Client: How does a small helical binder cover a surface of exposed aromatic rings while accommodating the charged side chains around it? My target is a YtoQ family protein from Alphaproteobacteria, possibly just one domain of it.

The target sequence is: MVTNNNINIFLSGEIHTEWRIDIIKESKNHDLPINFFSPETNHSNSDDCGVSILGPEENKFWHDYKGASINAIKNNIQIKKSDIIIIKFGDKYKQWNAAFDAGYAIGNNKIIITLHNKELDHALKEIDASAKAVCRSNHEVIKTLKYITTGKL

The starting minibinder is: QQNKEENNAQLAKGLRAMRAAMKKMFEAQGEGDDEEEEEFIEAMMKQFMRLFAQDQLEEELELELSQ

Predicted starting complex, target first:
């Protein structure tokens, strides 16, 4: 008998660091029963997918809108399939997709975990009010996931 | 009817949380002019509502089929 009791987790947000690779690697090192899903992390594909599919824009805001709109459709499917959404908010760059995914997950009554430094507490307080955990590091995320999946600290 | 009110309340909670975070990010960085920022946030809110409306339709169909 083969059972797949893995928890589905969508790793949303910041794409400028390798935080997802670290989370996935550490989860595998602990043999956690988790399937991870991610958005597009290639900056060129993420930024330019809208104009590549829907045509060019002269204005930067509307270029960004086309990309965000296409990425939102892709992320919507993955969020609906997931049990937990982890959203990392970085210190640099606008975090529009992260805010969108967090709001969408909240609107769908999904379990969310946020990952960000303390400097973002004010900007994110409405999102964090709906989060089950606010993590400050990948280590805290892994400890949280290990506990909820295995009961071990 | 009552499930719709709960879903609408949860949708509104998610929408407000997204909007608040986006506005604070714009304020903190000071980029763009106010009209372009408002148009961008409005467009993102419309996309949010469109996707959520699709989810509600799917949920209603699932409920009807489970009866």
């Amino acid at each position: 008998m083969v059972t797949n009791n893995n928890i589905n987790i969508f790793l949303s947000g910041e794409i400028h660091t390798e935080w997802r690779i670290d989370i996935i690697k550490e989860s595998k090192n602990h043999d956690l029963p988790i399937n991870f899903f991610s958005p597009e992390t290639n900056h060129s594909n993420s930024d330019d997918c809208g104009v590549s599919i829907l045509g060019p824009e002269e204005n930067k805001f509307w270029h960004d809108y086309k990309g965000a709109s296409i990425n939102a459709i892709k992320n919507n499917i993955q969020i609906k399939k997931s049990d937990i959404i982890i959203i990392k908010f970085g210190d640099k760059y606008k975090q529009w997709n992260a805010a969108f995914d967090a709001g969408y997950a909240i609107g769908n009554n999904k379990i969310i975990i946020t990952l960000h430094n303390k400097e973002l507490d004010h900007a994110l307080k409405e999102i964090d009010a709906s989060a089950k955990a606010v993590c400050r590091s990948n280590h805290e995320v892994i400890k949280t996931l290990k506990y909820i999946t295995t009961g071990k600290l | 009817q009552q499930n719709k009110e709960e879903n609408n309340a949860q949708l509104a909670k998610g929408l407000r949380a997204m909007r608040a975070a986006m506005k604070k990010m714009f304020e903190a960085q000071g980029e763009g002019d106010d009209e372009e920022e408002e148009e961008f946030i409005e467009a993102m809110m419309k996309q949010f509502m469109r996707l959520f409306a699709q989810d509600q339709l799917e949920e209603e169909l699932e409920l009807e089929l489970s009866q």

Consultant: It lays two helices across the site, with mostly nonpolar side chains in the middle and polar ones toward the edges. All structures and effects here come from computation, with no experimental measurement. Each step alters the template, meaning the best binder so far.

Client: What happens with leucine in place of Met22 and glutamate in place of Phe48?

Consultant: Predicted binding is stronger, and this becomes the template. Leu22, in the first helix, keeps the target's Trp96 and Ala99 but lets go of Phe100. Glu48, in the second, lies against target Phe100, Gly103 and Tyr104 as the ring did, and adds a hydrogen bond to the Tyr104 backbone. That bond may help, though neither substitution is tested alone.

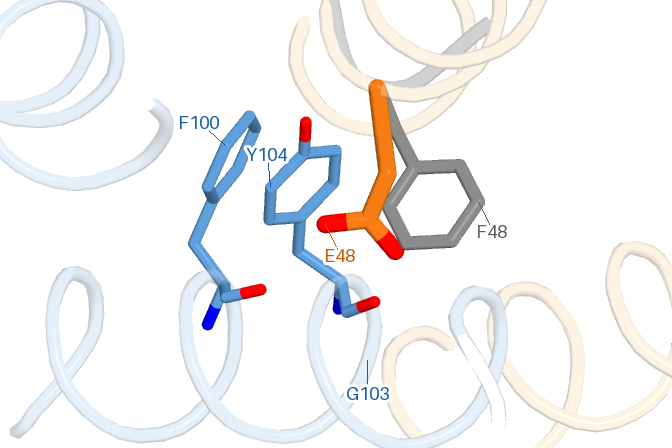
Glutamate in place of Phe48 beside target Phe100, Gly103 and Tyr104, with the old side chain gray, the new one orange and target residues blue. Here and below, any dashes link polar atoms that lie close in one sampled model; some don't hold up in repeat predictions, and the text doesn't count them.

Client: And leucine in place of Ala20, with valine in place of Ala21?

Consultant: The pair is predicted to destabilize the complex greatly, and no reliable arrangement emerges. These first-helix alanines sit against the target's Glu126 and Ile127, respectively. There may be too little room for branched side chains.

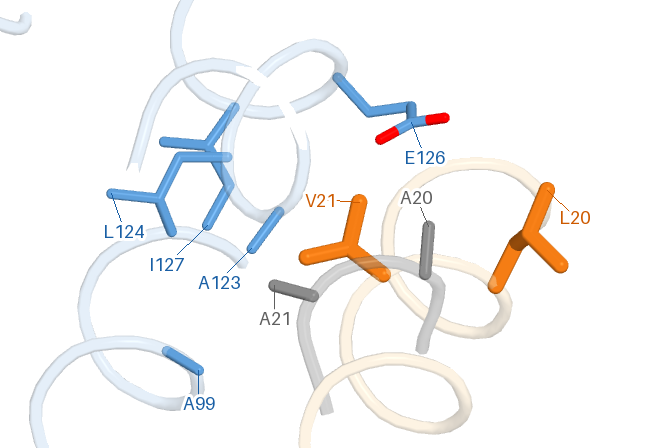
Leucine in place of Ala20 and valine in place of Ala21, overlaid on the template's pose near target Glu126 and Ile127.

Client: What about tyrosine in place of Leu11 and aspartate in place of Glu48?

Consultant: Predicted affinity falls sharply, leaving the binder's placement uncertain. Leu11 touches target Gly107, where a ring might crowd the backbone. Aspartate keeps the charge of Glu48 but may be too short to reach the target's Tyr104 backbone.

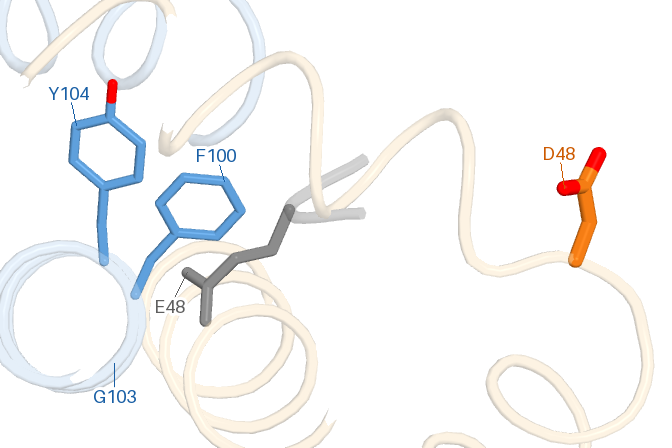
Aspartate in place of Glu48, overlaid on the template's pose near target Phe100, Gly103 and Tyr104.

Client: Suppose we put phenylalanine in place of Glu36 and serine in place of Leu51.

Consultant: That variant is predicted to bind far worse, with no dependable model of the complex. In the template, Glu36 hydrogen-bonds to target Asn59 and touches Phe61, while Leu51 covers target Asn76, Phe100 and Tyr104. Phenylalanine cannot form that bond, and serine offers little to cover the rings.

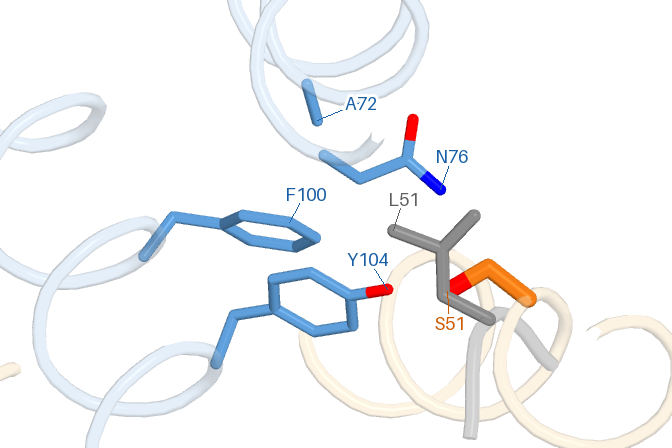
Serine in place of Leu51, overlaid on the template's pose near target Asn76, Phe100 and Tyr104.

Client: How do tyrosine in place of Glu36 and arginine in place of Met44 fare?

Consultant: Predicted binding is much weaker. Tyr36 stays against target Phe61 and trades the hydrogen bond to Asn59 for one to Asp64. Arg44 gains a hydrogen bond to target Asn97 but loses methionine's contacts with Tyr65 and Trp96. Burying a charge among those rings plausibly costs more than the bond returns.

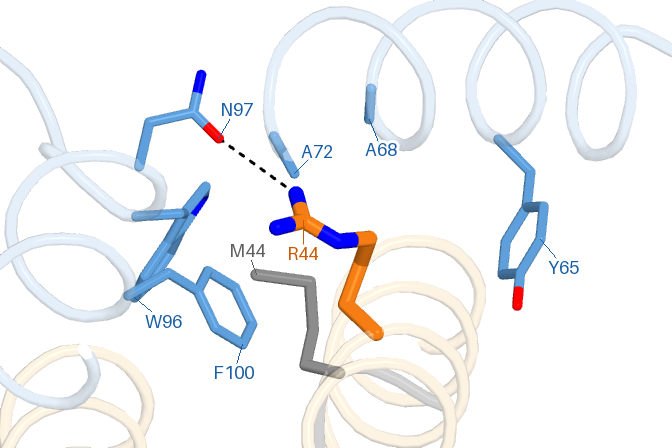
Arginine in place of Met44 among target Tyr65, Trp96, Asn97 and Phe100.

Client: What of aspartate in place of Glu39 and asparagine in place of Asp55?

Consultant: Predicted affinity falls. The shorter Asp39 no longer reaches the target's Trp62. Neutral Asn55 still hydrogen-bonds to target Tyr104 but gives up the salt bridge to Lys80. Either loss could matter.

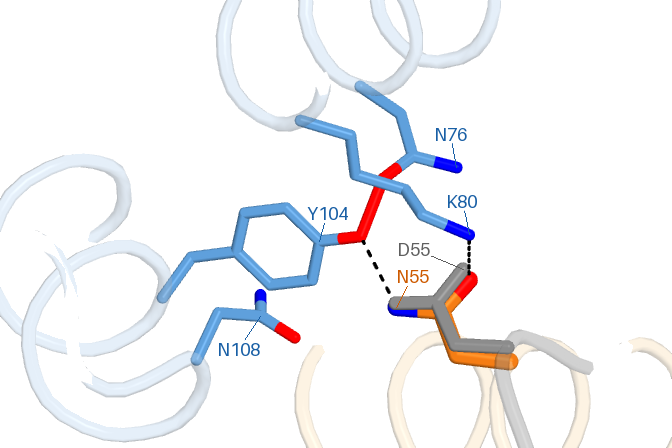
Asparagine in place of Asp55 near target Lys80 and Tyr104.

Client: And tryptophan in place of Met18, with alanine in place of Glu31?

Consultant: The binder is predicted to bind far worse and finds no convincing position. Glu31 is in a loop with no lasting target contact, whereas Met18 lies against target Ala99 and Phe100. A poor fit at position 18 seems the likelier cause.

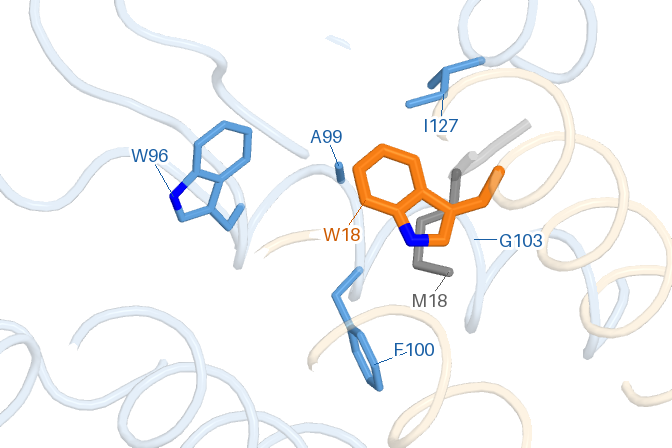
Tryptophan in place of Met18, overlaid on the template's pose near target Trp96, Ala99 and Phe100.

Client: What comes of glutamate in place of Lys13 and lysine in place of Phe52?

Consultant: They are predicted to destabilize the complex severely, and its geometry is unresolved. Lys13 rests against target Ile106, and Phe52 against target Tyr104 and Gly107. Both contacts rely on hydrocarbon surface, which the replacements may supply less well.

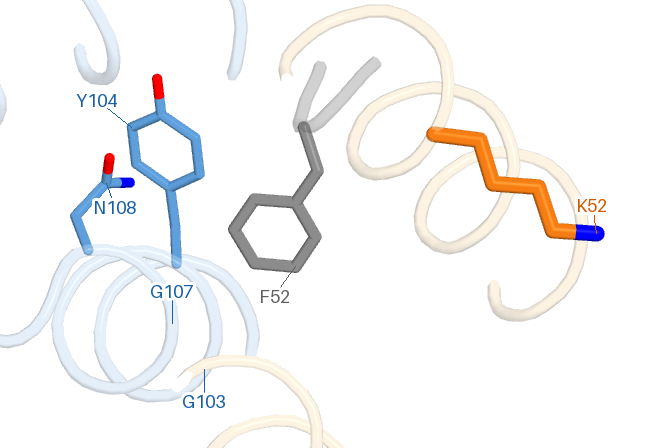
Lysine in place of Phe52, overlaid on the template's pose near target Tyr104 and Gly107.

Client: How about tryptophan in place of both Met18 and Gln47?

Consultant: Predicted affinity falls steeply, without a trustworthy structure. The original residues both touch target Phe100, from different helices. Rigid indole rings may not fit where those flexible chains do.

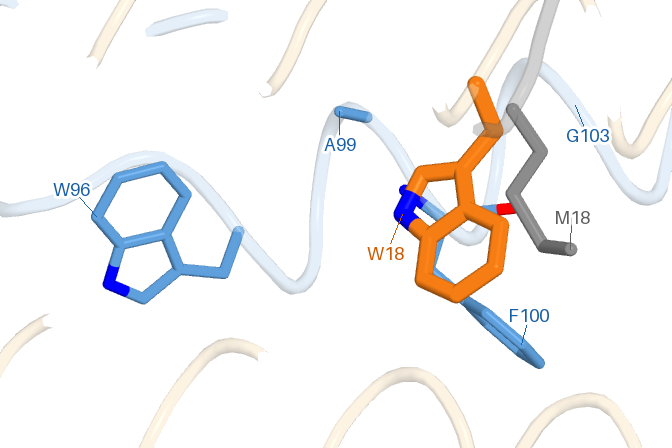
Tryptophan in place of Met18 near target Trp96, Ala99, Phe100 and Gly103.

Client: Then phenylalanine in place of Gln10 and isoleucine in place of Phe26?

Consultant: Predicted binding is far weaker, and the docking is uncertain. Gln10 hydrogen-bonds to the backbone of target Ile106, which a phenyl ring cannot do. At the helix's other end, isoleucine would remove the ring that meets target Phe61 and Trp96.

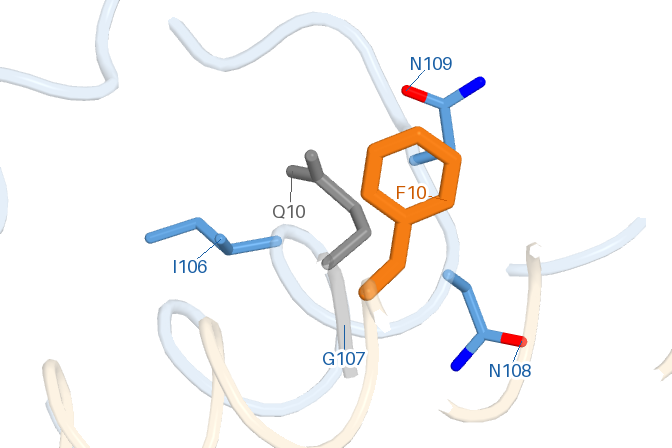
Phenylalanine in place of Gln10 near target Ile106, Gly107 and Asn109.

Client: What does glutamine in place of both Met18 and Ala20 do?

Consultant: It is predicted to destabilize the complex greatly, leaving no credible binding mode. Glutamine approaches methionine's size but would bring a polar amide against target Ala99 and Phe100. At position 20, it may crowd target Glu126.

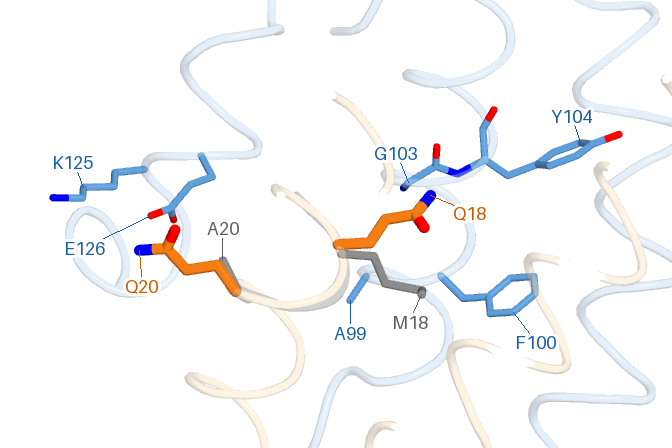
Glutamine in place of Met18 and Ala20, overlaid on the template's pose near target Ala99, Phe100 and Glu126.

Client: And arginine in place of Lys24, with leucine in place of Met25?

Consultant: This version is predicted to bind better and becomes the template. Arg24 keeps the salt bridge to target Glu126 and contact with His122 and Ala123. It loses the hydrogen bond to the His122 backbone and now touches Lys125, a like charge that was already close. Leu25 keeps target Gln95 and exchanges Phe89 and Trp96 for Ala123. The fit around Ala123 may be snugger, but the contacts do not clearly explain the gain.

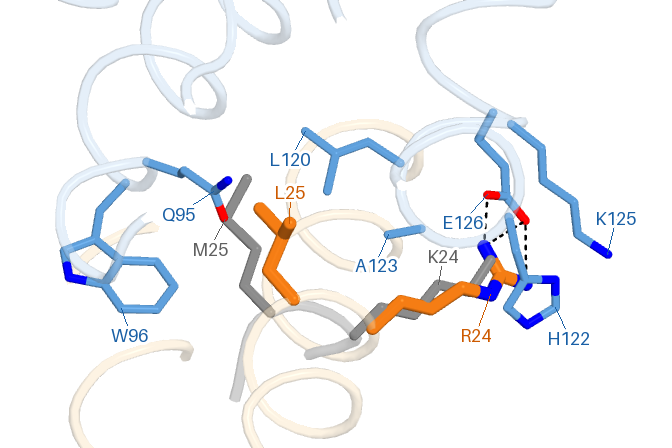
Arginine in place of Lys24 and leucine in place of Met25 near target Gln95, His122, Ala123 and Glu126.

Client: What follows from lysine in place of Gln47 and leucine in place of Glu59?

Consultant: Predicted affinity falls a long way. The binder's position 59 makes no persistent contact before or after. Lys47 leaves target Phe100 and only grazes Tyr65 and Ser69, while the binder's Met44 loses target Trp96. This suggests that lysine disturbs the central packing.

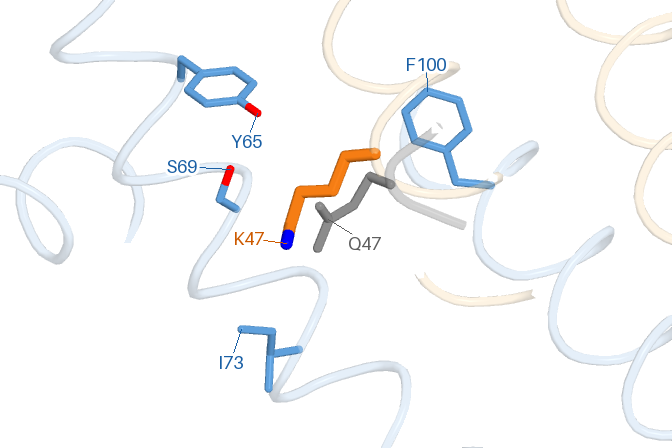
Lysine in place of Gln47 near target Tyr65, Ser69 and Phe100.

Client: And lysine in place of Gln47 alongside valine in place of Phe26?

Consultant: Again, predicted binding is much weaker. Lys47 touches target Ser69 instead of Phe100, and the smaller Val26 retains target Trp96 but loses Phe61. Both substitutions appear to uncover aromatic surface.

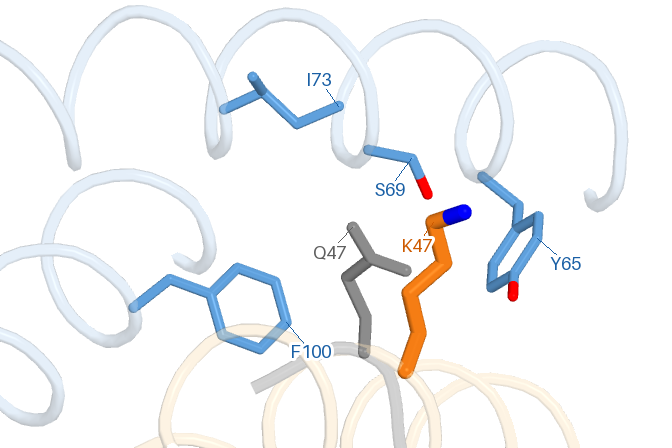
Lysine in place of Gln47, with target Tyr65, Ser69, Ile73 and Phe100.

Client: What about asparagine in place of Lys13 and arginine in place of Ala17?

Consultant: The result is predicted to bind far worse, with no settled orientation. Asparagine has less hydrocarbon to lay against target Ile106. Ala17 sits against target Glu126 and Ile127, so arginine might find an opposite charge there yet lack room.

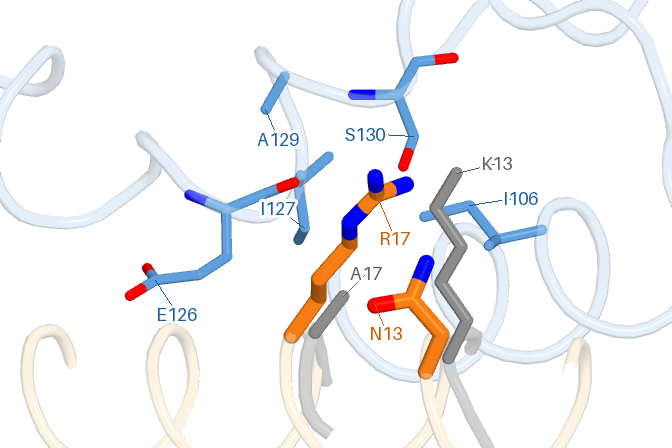
Arginine in place of Ala17 and asparagine in place of Lys13, overlaid on the template's pose near target Ile106, Glu126 and Ile127.

Client: How do leucine in place of Phe26 and valine in place of Gln47 compare?

Consultant: Predicted affinity falls heavily, and the complex cannot be modelled reliably. Leucine lacks the flat ring that spans target Phe61 and Trp96. Valine suits helices poorly and may not meet target Phe100 as glutamine does.

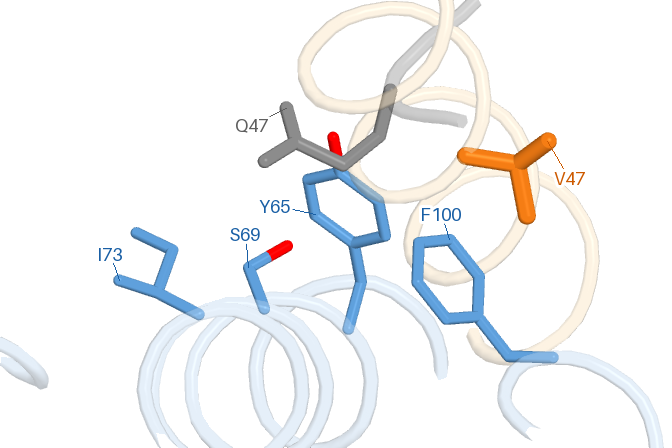
Valine in place of Gln47, overlaid on the template's pose near target Tyr65, Ser69 and Phe100.

Client: And isoleucine in place of Met18, with tryptophan in place of Phe52?

Consultant: These are predicted to destabilize the complex greatly, with no well-defined interface. Both remain hydrophobic, so shape is the suspect. Isoleucine branches near the backbone beside target Ala99 and Phe100, and tryptophan adds bulk against target Tyr104 and Gly107.

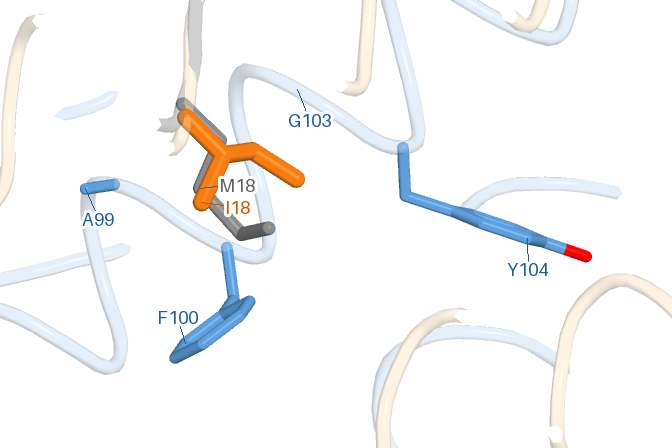
Isoleucine in place of Met18 near target Ala99, Phe100 and Gly103.

Client: What happens with glutamate in place of Arg24 and arginine in place of Glu58?

Consultant: Predicted binding is weaker. Glu24 loses the salt bridge to target Glu126 and touches only Ala123. Arg58 turns a salt bridge with target Lys80 into a meeting of like charges, and the binder's Asp55 loses some contact with that lysine. The original charges seem better matched.

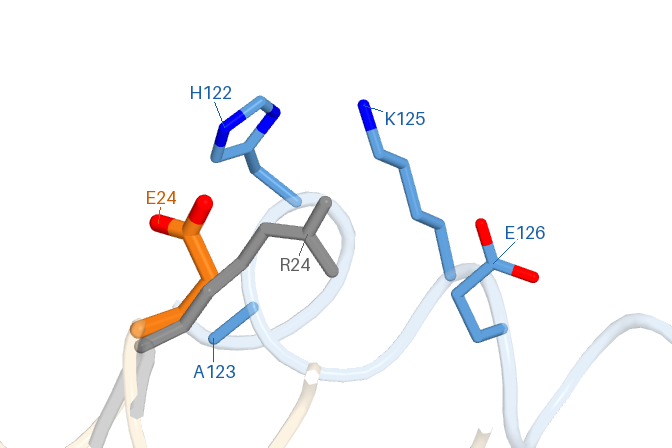
Glutamate in place of Arg24 near target His122, Ala123, Lys125 and Glu126.

Client: Which design comes out best, and what does this target want?

Consultant: The best carries Leu22, Arg24, Leu25 and Glu48. It is predicted to bind better than the start, and its interface is modelled with confidence.

Its sequence is: QQNKEENNAQLAKGLRAMRAALKRLFEAQGEGDDEEEEEFIEAMMKQEMRLFAQDQLEEELELELSQ

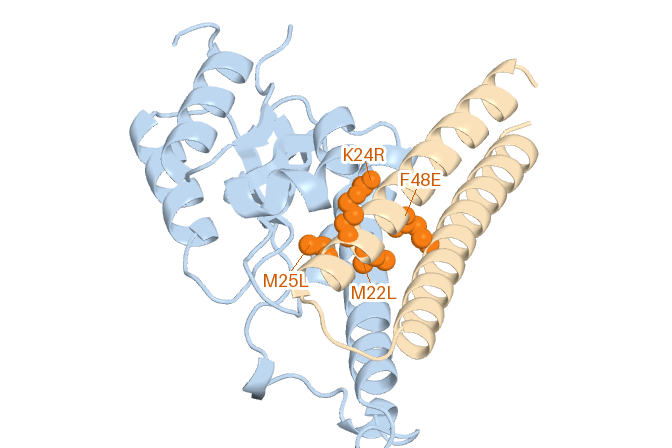
The whole final complex, with the target pale blue, the binder pale orange and side chains that differ from the start as orange spheres.

Consultant: The predictions favor a closely fitted nonpolar center, with the binder's Met18, Leu22, Phe26, Phe40, Met44, Leu51 and Phe52 covering the target's aromatic patch around Trp96, Phe100 and Tyr104, and Leu25 alongside. They favor alanines at binder positions 17, 20 and 21, and glutamine at 47 against target Phe100. The binder's Gln10 and Glu48 supply hydrogen bonds to the target's backbone. At the rim, the preferred charges are positive at position 24, facing target Glu126, and negative at 55 and 58, facing target Lys80.

Because substitutions come in pairs, each single preference remains an inference. Taken together, the predictions argue against bulk at the close contacts, positive charge at 44 or 47, smaller side chains over the target's rings, and neutralizing or reversing the rim's salt bridges.